The target is the large polyvalent protein-associated domain-containing protein from Helicobacter.

Target sequence: METITITTQGTQNIRDLRSEAHRAIDSILNQKITNKNDGRVAQLSANGRDKILSGEALKKSINNDFSKEEHFKASKHIKELYENSILQKSHQDTKSKDIKQTHRYLADTKINNKEAQVLLTIREVIEHGNRIYSLELQEIRPMPNAKPTPS

Starting binder sequence: LSKEEREEIIREIDEILKPLEEIADALFRMNEEVKAAEKAQGVTPELKRMSKSIKAVLFTTLDIMTRLDRIKRRLQ

Backbone model:
């Protein structure tokens, strides 16, 4: 399993960042993406794209001390992040007609020399009789603290 | 609503988003200036208050942009 390294160069305005990320994500919209560790197939939907590009996701990144450039650059790598992520938890929602299961994945990454984790979810949703495995980027956060004694 | 009416409302929303994006960018620049000052001078109570105020306004601006994005999506 490979750790994805993400680097940014300089400052960009938010319109350009959003436009660039929108185009990059649109190029993989509805493409089937296979997790390399467990074989689970998912796809990025228009709703998933909109959540990544939203101010809500950006606020989480800013609160976690990632720049807007780091946030949007990482979102452009969502395919590779999912491909290399590791399943952490699955939850079955028995009360929702539209969401059958949610799978939480973590991808370790390095963003501008900062060790980070990207939280991804796969939502199994039934829409118009079709099963959809919708990939979403939920959060970019610093790597958990406290390493054990070296060696 | 007709297609033409939806497209007109979307154009109006885009005209509102433009100045909000400019405001957000200005607030991002101000936040970076405070961070740079903190690195150069150390974190002071005044710099901490400035950072908190800038983030509060920035996050409000981002929330408004998010609501407008959601309205656009519902019209499409």
């Amino acid at each position: 399993m490979e750790t994805i390294t993400i680097t940014t160069q300089g400052t960009q305005n938010i319109r350009d960042l959003r436009s660039e990320a929108h185009r990059a994500i649109d190029s993989i919209l509805n493409q089937k993406i296979t997790n390399k560790n467990d074989g689970r197939v998912a796809q990025l939907s228009a709703n998933g794209r909109d959540k990544i590009l939203s101010g809500e996701a950006l606020k989480k990144s800013i609160n976690n001390d990632f720049s807007k450039e780091e946030h949007f650059k990482a979102s452009k790598h969502i395919k590779e992040l999912y491909e290399n992520s590791i399943l952490q938890k699955s939850h079955q929602d028995t009360k929702s007609k539209d969401i059958k299961q949610t799978h939480r994945y973590l991808a370790d990454t390095k963003i501008n020399n900062k060790e980070a984790q990207v939280l991804l979810t796969i939502r199994e949703v039934i829409e118009h009789g079709n099963r959809i495995y919708s990939l979403e980027l939920q959060e970019i956060r610093p790597m958990p603290n406290a390493k054990p004694t070296p060696s | 609503l007709s297609k033409e009416e939806r497209e007109e409302i979307i154009r109006e929303i885009d005209e509102i988003l433009k100045p909000l994006e400019e405001i957000a960018d200005a607030l991002f620049r101000m936040n970076e200036e405070v961070k740079a000052a903190e690195k150069a001078q150390g974190v002071t109570p005044e710099l901490k208050r400035m950072s908190k105020s800038i983030k509060a306004v920035l996050f409000t601006t981002l929330d408004i942009m998010t609501r407008l994005d959601r309205i656009k999506r519902r019209l499409q």

All structures and binding changes described here are a model's predictions for each variant, not measurements.

Following L62K, the target is predicted to be bound far more weakly than by the starting design, which remains the current lead. Leu62, on the binder's second helix, rests against the target's Leu58, whereas with lysine there the model cannot place the binder reliably. The likely cause is that a charged group is costly to bury against a hydrocarbon side chain.

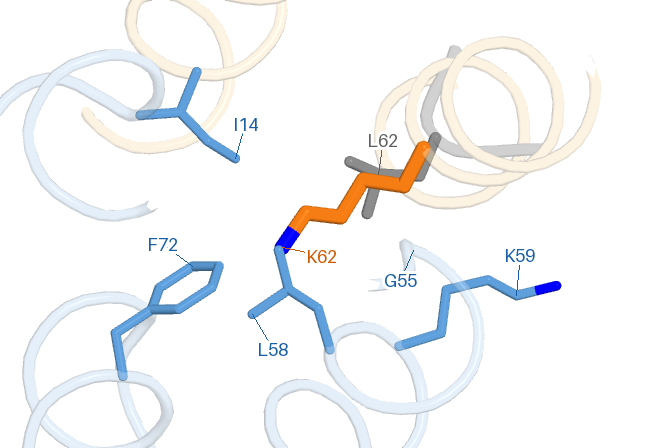
L62K laid onto the earlier design's pose, with the old side chain in gray, the new one in orange and target residues, including Ile14, Leu58 and Lys59, in blue. Only one of the repeated predictions is pictured each time, with dashes for its possible hydrogen bonds; a bond that most other predictions lack is treated as absent in the text.

The next candidate, T66V, is computed to bind more weakly than the current lead. Thr66 on the second helix sits against the target's Ser54. Valine keeps that contact and adds the target's Gly55, while binder Arg70 gains a salt bridge to target Glu56. Since valine is close to threonine in shape, the setback may reflect the missing hydroxyl, for which the added contacts do not compensate.

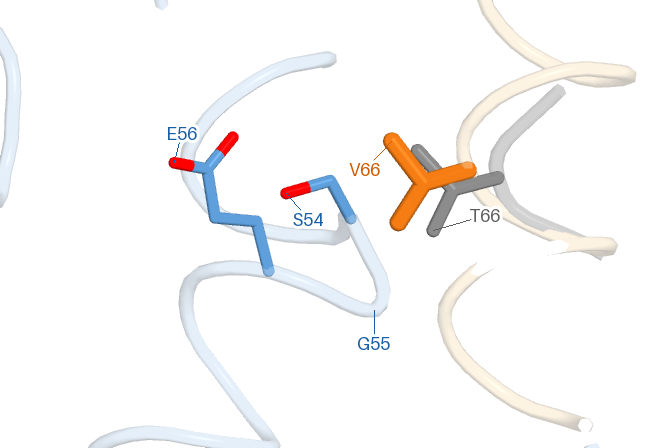
T66V beside target residues Ser54, Gly55 and Glu56.

If K18N is made, the binder is expected to bind the target less well. Lys18 on the first helix only grazes the target's Arg15. Asparagine forms a hydrogen bond to that arginine, and binder Phe28 gains contact with target Leu58. These apparently useful changes do not explain the result, and Lys18 is retained.

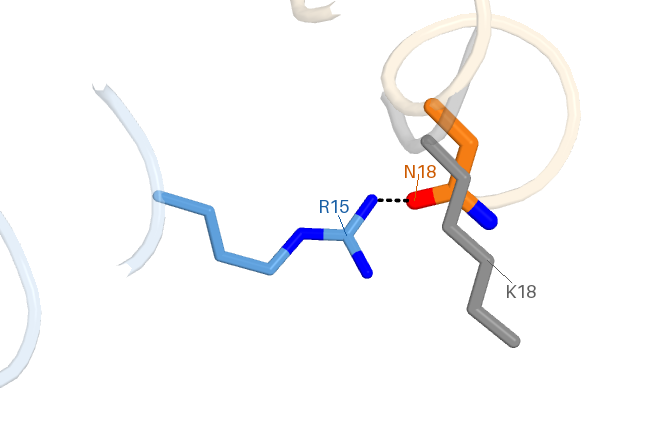
K18N beside the target's Arg15.

Per the model, K18L+D25G probably lowers affinity sharply. Leucine gives up the light contact of binder Lys18 with target Arg15. Glycine removes the packing of binder Asp25, also on the first helix, against target Asn13 and Ile14, along with its hydrogen bond to the Ile14 backbone. Glycine also tends to destabilize helices, so D25G is the likelier culprit, although this candidate does not separate the two mutations.

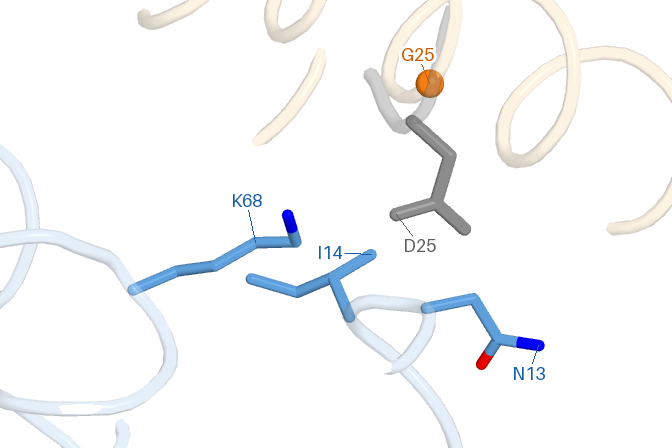
D25G with target residues Asn13, Ile14 and Lys68.

Following M65L, the target is predicted to be bound more tightly than by the current lead. Met65 on the second helix has no lasting contact with the target, and leucine only brushes the target's Arg18, so direct contacts explain little. Leucine is less flexible than methionine and may help steady the binder's own packing. This candidate becomes the current lead.

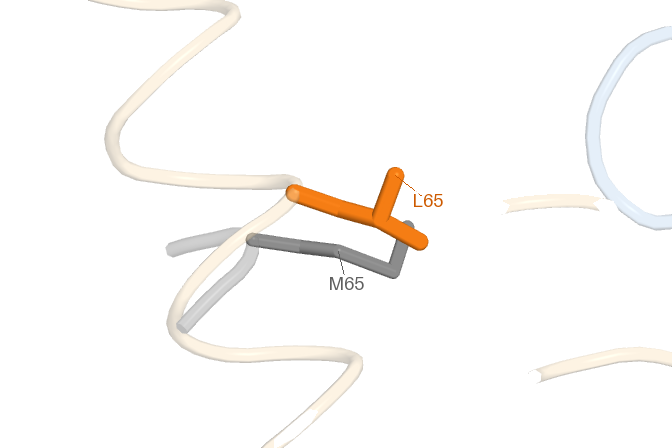
M65L, with no target residue near enough to be drawn.

Evaluated on that background, E38R gives a binder with stronger predicted binding. Glu38 on the first helix has no steady partner on the target, but arginine forms a salt bridge with the target's Asp65. Nearby, binder Lys35 now packs against the same aspartate and hydrogen-bonds to its backbone. Reversing the charge plausibly draws this end of the helix toward the acidic loop residue. E38R joins M65L in the current lead.

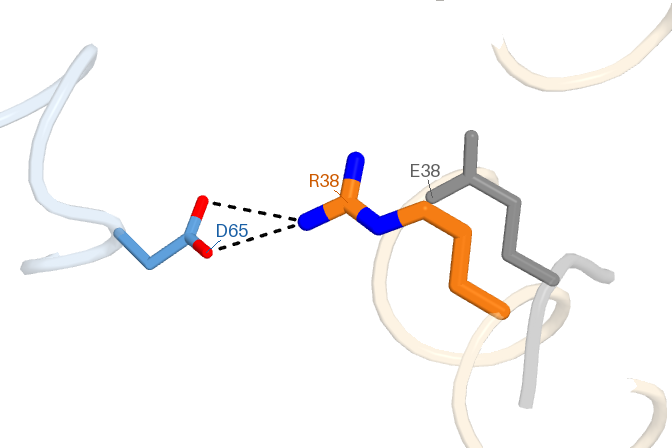
E38R beside the target's Asp65.

If D25Q+K55Q is introduced, the binder is expected to bind far worse. In the current lead, Asp25 engages target Asn13 and Ile14, while Lys55 on the second helix lightly touches target Ile62, Asn63 and Asp65. With both charges replaced by neutral amides, no dependable binding arrangement emerges, and the share of each mutation cannot be read from this candidate.

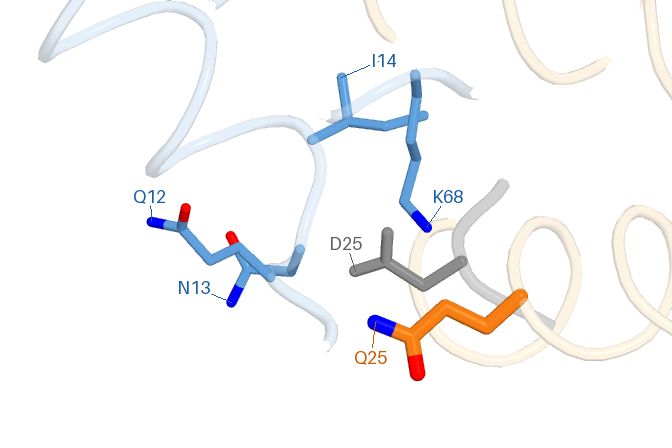
D25Q with target residues Gln12, Asn13, Ile14 and Lys68.

According to the model, N31E probably causes a large drop in affinity. Asn31 on the first helix skims the target's Ile62. Glutamate makes no stable contact, and binder Lys35 loses its hold on target Asp65, although binder Leu62 gains contact with target Gly55. A negative charge may be poorly suited to a target surface that combines a hydrophobic isoleucine with a nearby aspartate.

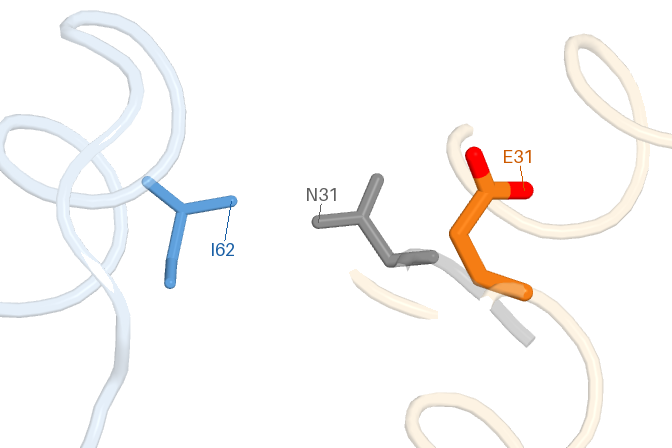
N31E beside the target's Ile62.

Following D25R+D63N, predicted binding is much weaker than for the current lead. Arginine loses the contacts of binder Asp25 with target Asn13 and Ile14. On the second helix, replacing Asp63 removes a like-charge encounter with target Glu56, but also a salt bridge to target Lys59. The bridge from binder Arg73 to target Asp50 disappears as well. These losses probably outweigh any relief from repulsion, though neither mutation is tested alone.

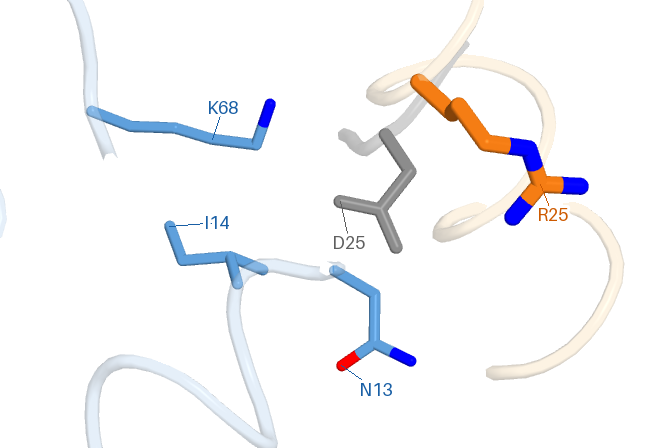
D25R with target residues Asn13, Ile14 and Lys68.

The candidate carrying F28W+E32G binds far more weakly in the model. Phe28 on the first helix lies against target Ile14, Ile62 and Lys68. Tryptophan trades Ile14 for the target's Ser67, which binder Glu32 touches faintly and glycine does not. The binder shifts, forming salt bridges from its Glu21 and Asp25 to target Arg18 and Lys68, respectively, while its Lys35 leaves target Asp65. An oversized ring, a helix loosened by glycine, or both could be responsible.

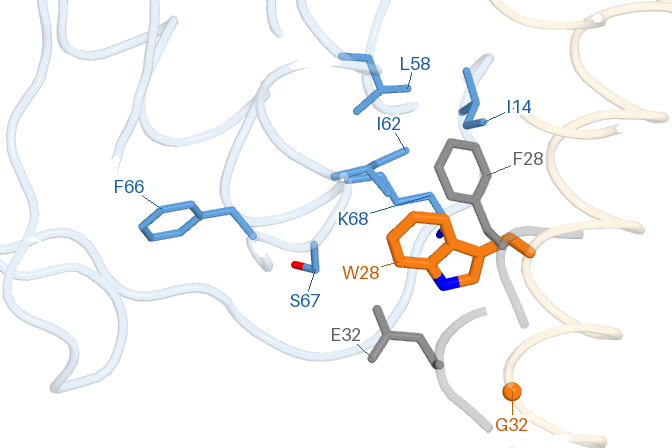
F28W+E32G among target residues including Ile14, Ile62, Ser67 and Lys68.

If F59L is made, the binder is predicted to hold the target much less well. Phe59 on the second helix spans the target's Lys59, Ile62 and Asn63, whereas leucine reaches only the lysine. Binder Lys35 also loses its contacts with target Asp65. Hydrophobic character alone seems insufficient here, probably because the broad aromatic ring covers a surface that leucine cannot.

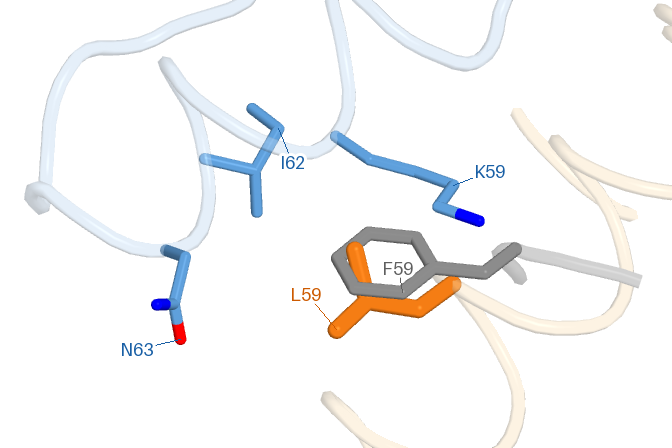
F59L with target residues Lys59, Ile62 and Asn63.

Per the model, D25Q alone probably reduces affinity greatly. Glutamine preserves the hydrogen bond to the backbone of target Ile14 and the contact with target Asn13, but neither it nor binder Glu21 now packs against Ile14. Binder Lys72 also comes close to the like-charged target Arg15. Together with the glycine and arginine candidates, this suggests that the site favors the short, charged aspartate, a common partner for backbone NH groups at the start of a helix.

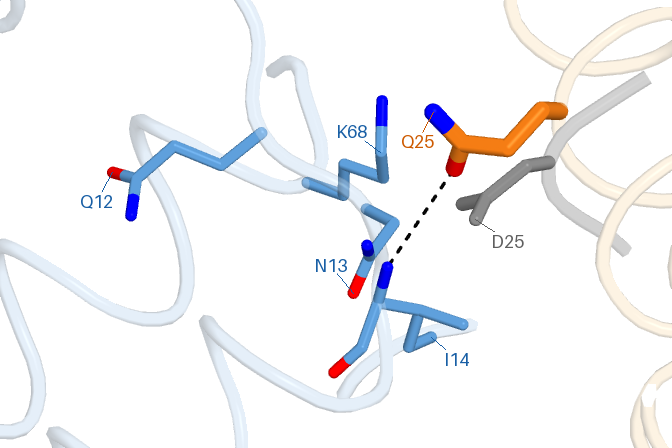
D25Q beside the target's Gln12, Asn13, Ile14 and Lys68.

Following E21D, the target is expected to be bound far less tightly. Glu21 on the first helix lies against target Ile14 and Arg15. Aspartate keeps both contacts and adds salt bridges to target Arg15 and Arg18, while binder Lys35 stops packing against target Asp65. The contacts do not readily explain so large a decline. One possibility is that the shorter side chain reaches its partners only at some cost to the fit elsewhere.

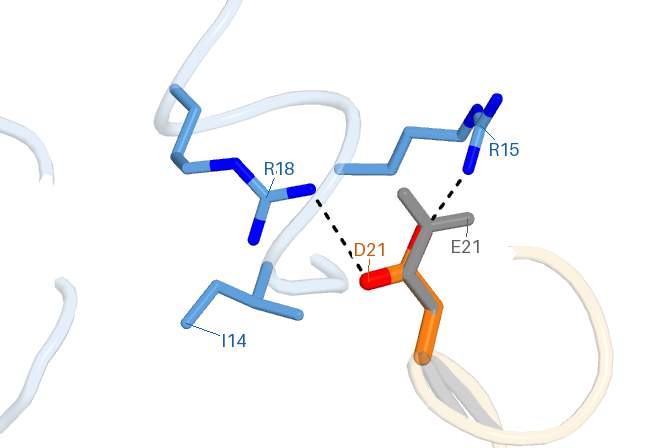
E21D with target residues Ile14, Arg15 and Arg18.

Evaluated next, E21Q+R73N has much weaker computed binding than the current lead. Binder Gln21 still rests on target Ile14 and Arg15. On the second helix, asparagine replaces the salt bridge from Arg73 to target Asp50 with a hydrogen bond, and binder Lys35 separates from target Asp65. Each mutation removes a charge that complements the target, so either could contribute.

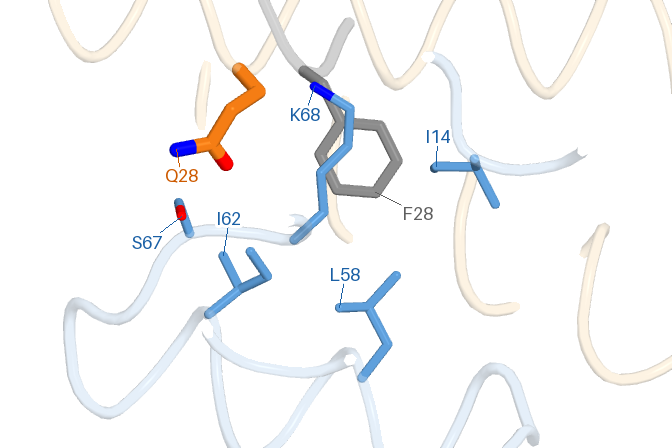

F28Q, the mutation in the following candidate, with target residues Ile14, Ile62 and Lys68.The model indicates that F28Q, tried just before E21Q+R73N and on the same lead, probably lowers affinity severely. Glutamine only grazes target Ile62, Ser67 and Lys68, and the binder shifts, its Thr66 moving from target Ser54 to Glu56. A flexible polar side chain apparently cannot replace the ring between target Ile14 and Ile62.



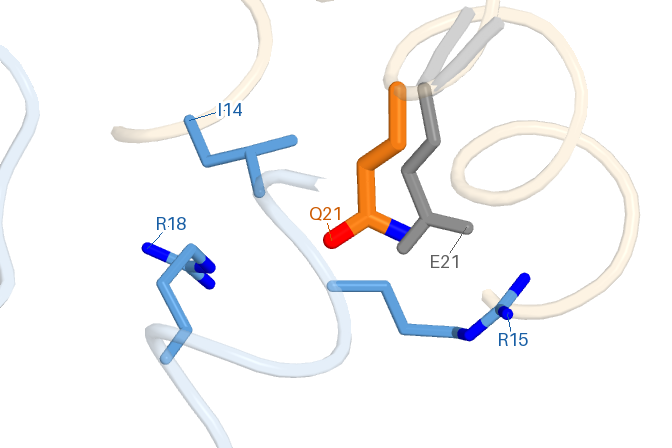
E21Q beside the target's Ile14, Arg15 and Arg18.

If E21D+R73H is made, the binder is predicted to bind far worse. Binder Asp21 keeps its packing and forms a salt bridge with target Arg18, but binder His73, shorter than arginine and mostly uncharged, loses target Asp50. Because E21D is already very unfavorable alone, the cost of R73H remains uncertain.

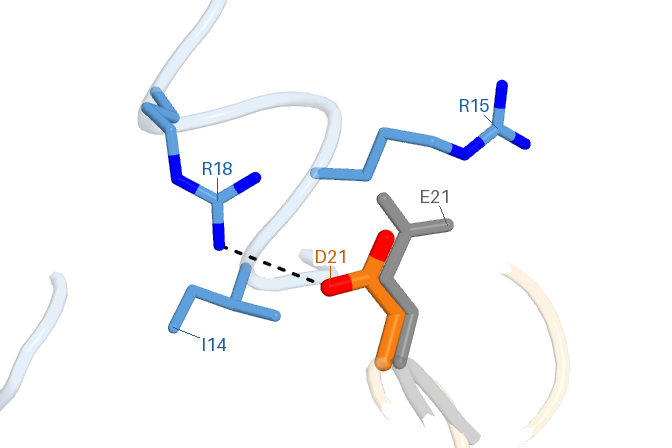
E21D beside the target's Ile14, Arg15 and Arg18.

Following E32V+L62A, modelled binding falls far below that of the current lead. Valine loses the faint contact of binder Glu32 with target Ser67. Alanine gives up the packing of binder Leu62 against target Leu58 and merely brushes target Gly55, although binder Phe28 now reaches Leu58. Lost hydrophobic bulk is a plausible cause, but valine's weak preference for helices may also matter.

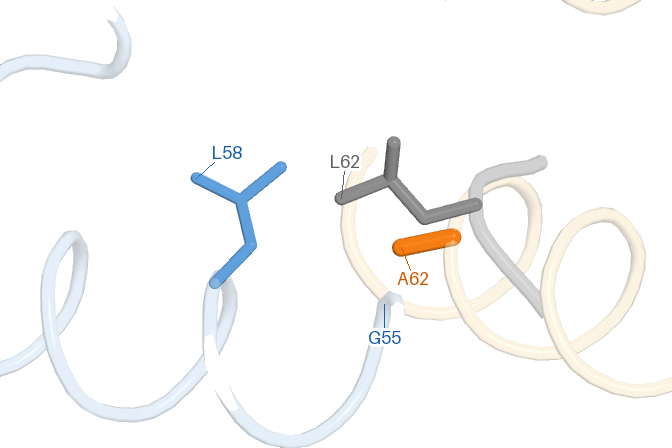
L62A with target residues Gly55 and Leu58.

The candidate R29A+T60P is predicted to bind more strongly and becomes the current lead. Neither position 29 on the first helix nor position 60 on the second holds a steady target contact, before or after, yet binder Lys55 gains a hydrogen bond to target Asn63. Proline usually disturbs a helix and might adjust its shape usefully here, but neither mutation can be credited separately.

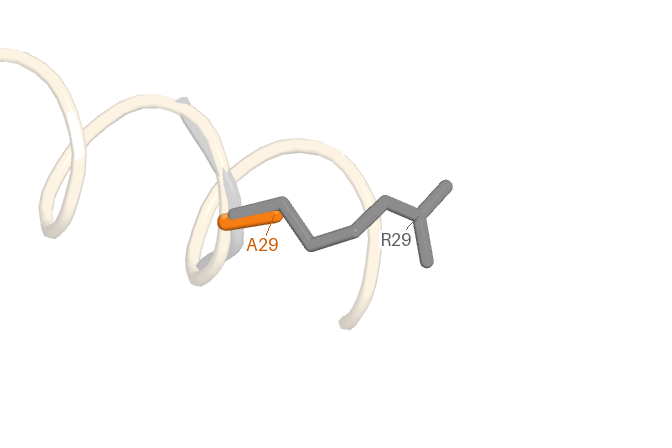
R29A, with no target residue near enough to be drawn.

If T66S is made, the binder is expected to bind about equally well, and the current lead is kept. Both threonine and serine rest against target Ser54 and hydrogen-bond to the backbone of target Gly55. Set beside the valine result, this suggests that the hydroxyl matters more than the methyl group.

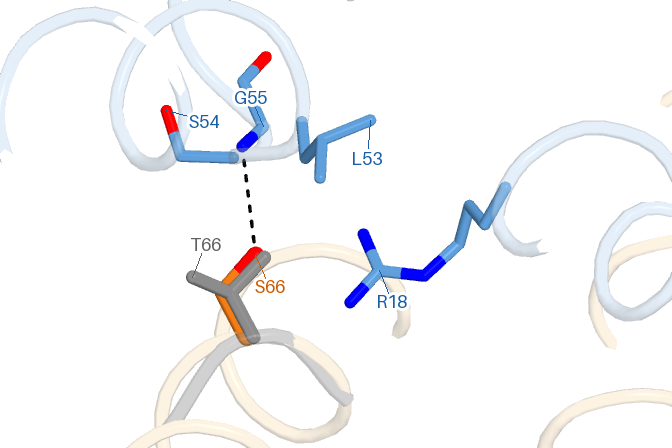
T66S with target residues Arg18, Leu53, Ser54 and Gly55.

The best design overall carries R29A+E38R+T60P+M65L. Its interface is modelled with confidence, and it is predicted to bind far better than the starting design.

Final binder sequence: LSKEEREEIIREIDEILKPLEEIADALFAMNEEVKAARKAQGVTPELKRMSKSIKAVLFPTLDILTRLDRIKRRLQ

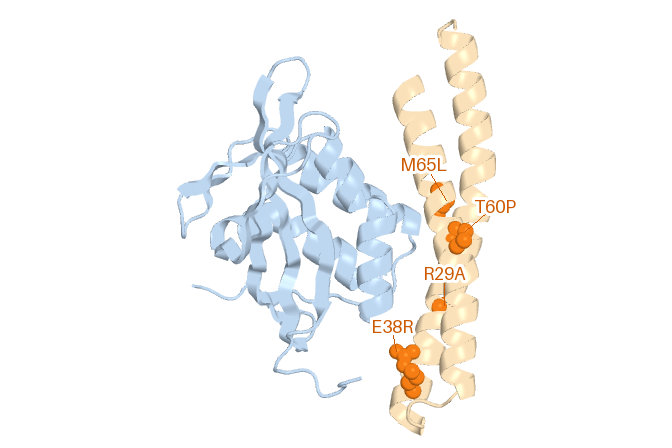
The whole final complex, with the target in pale blue, the binder in pale orange and side chains that differ from the start as orange spheres.

Against this target, the predictions favor a closely fitted hydrophobic center: binder Phe28 against target Ile14, Ile62 and Lys68, binder Phe59 across target Lys59, Ile62 and Asn63, and binder Leu62 on target Leu58. Around it, they favor aspartate at binder position 25 for the backbone of target Ile14, glutamate at 21 beside target Arg15, and a small hydroxyl side chain at 66. Binder Arg38 and Lys35 extend the interface to target Asp65. Binder Asp63, Asp69 and Arg73 pair with target Lys59, Arg18 and Asp50, respectively, though their individual value is untested. Leu65 and the Ala29 and Pro60 pair also help the binder in the model, despite little or no direct contact.

The predictions argue against shrinking the central hydrophobic side chains or making them polar, changing the length of the acidic residues at binder positions 21 and 25, or placing glutamate at 31. An extra hydrogen bond or salt bridge is not enough to justify a mutation, since several candidates gain one and are still predicted to bind less well.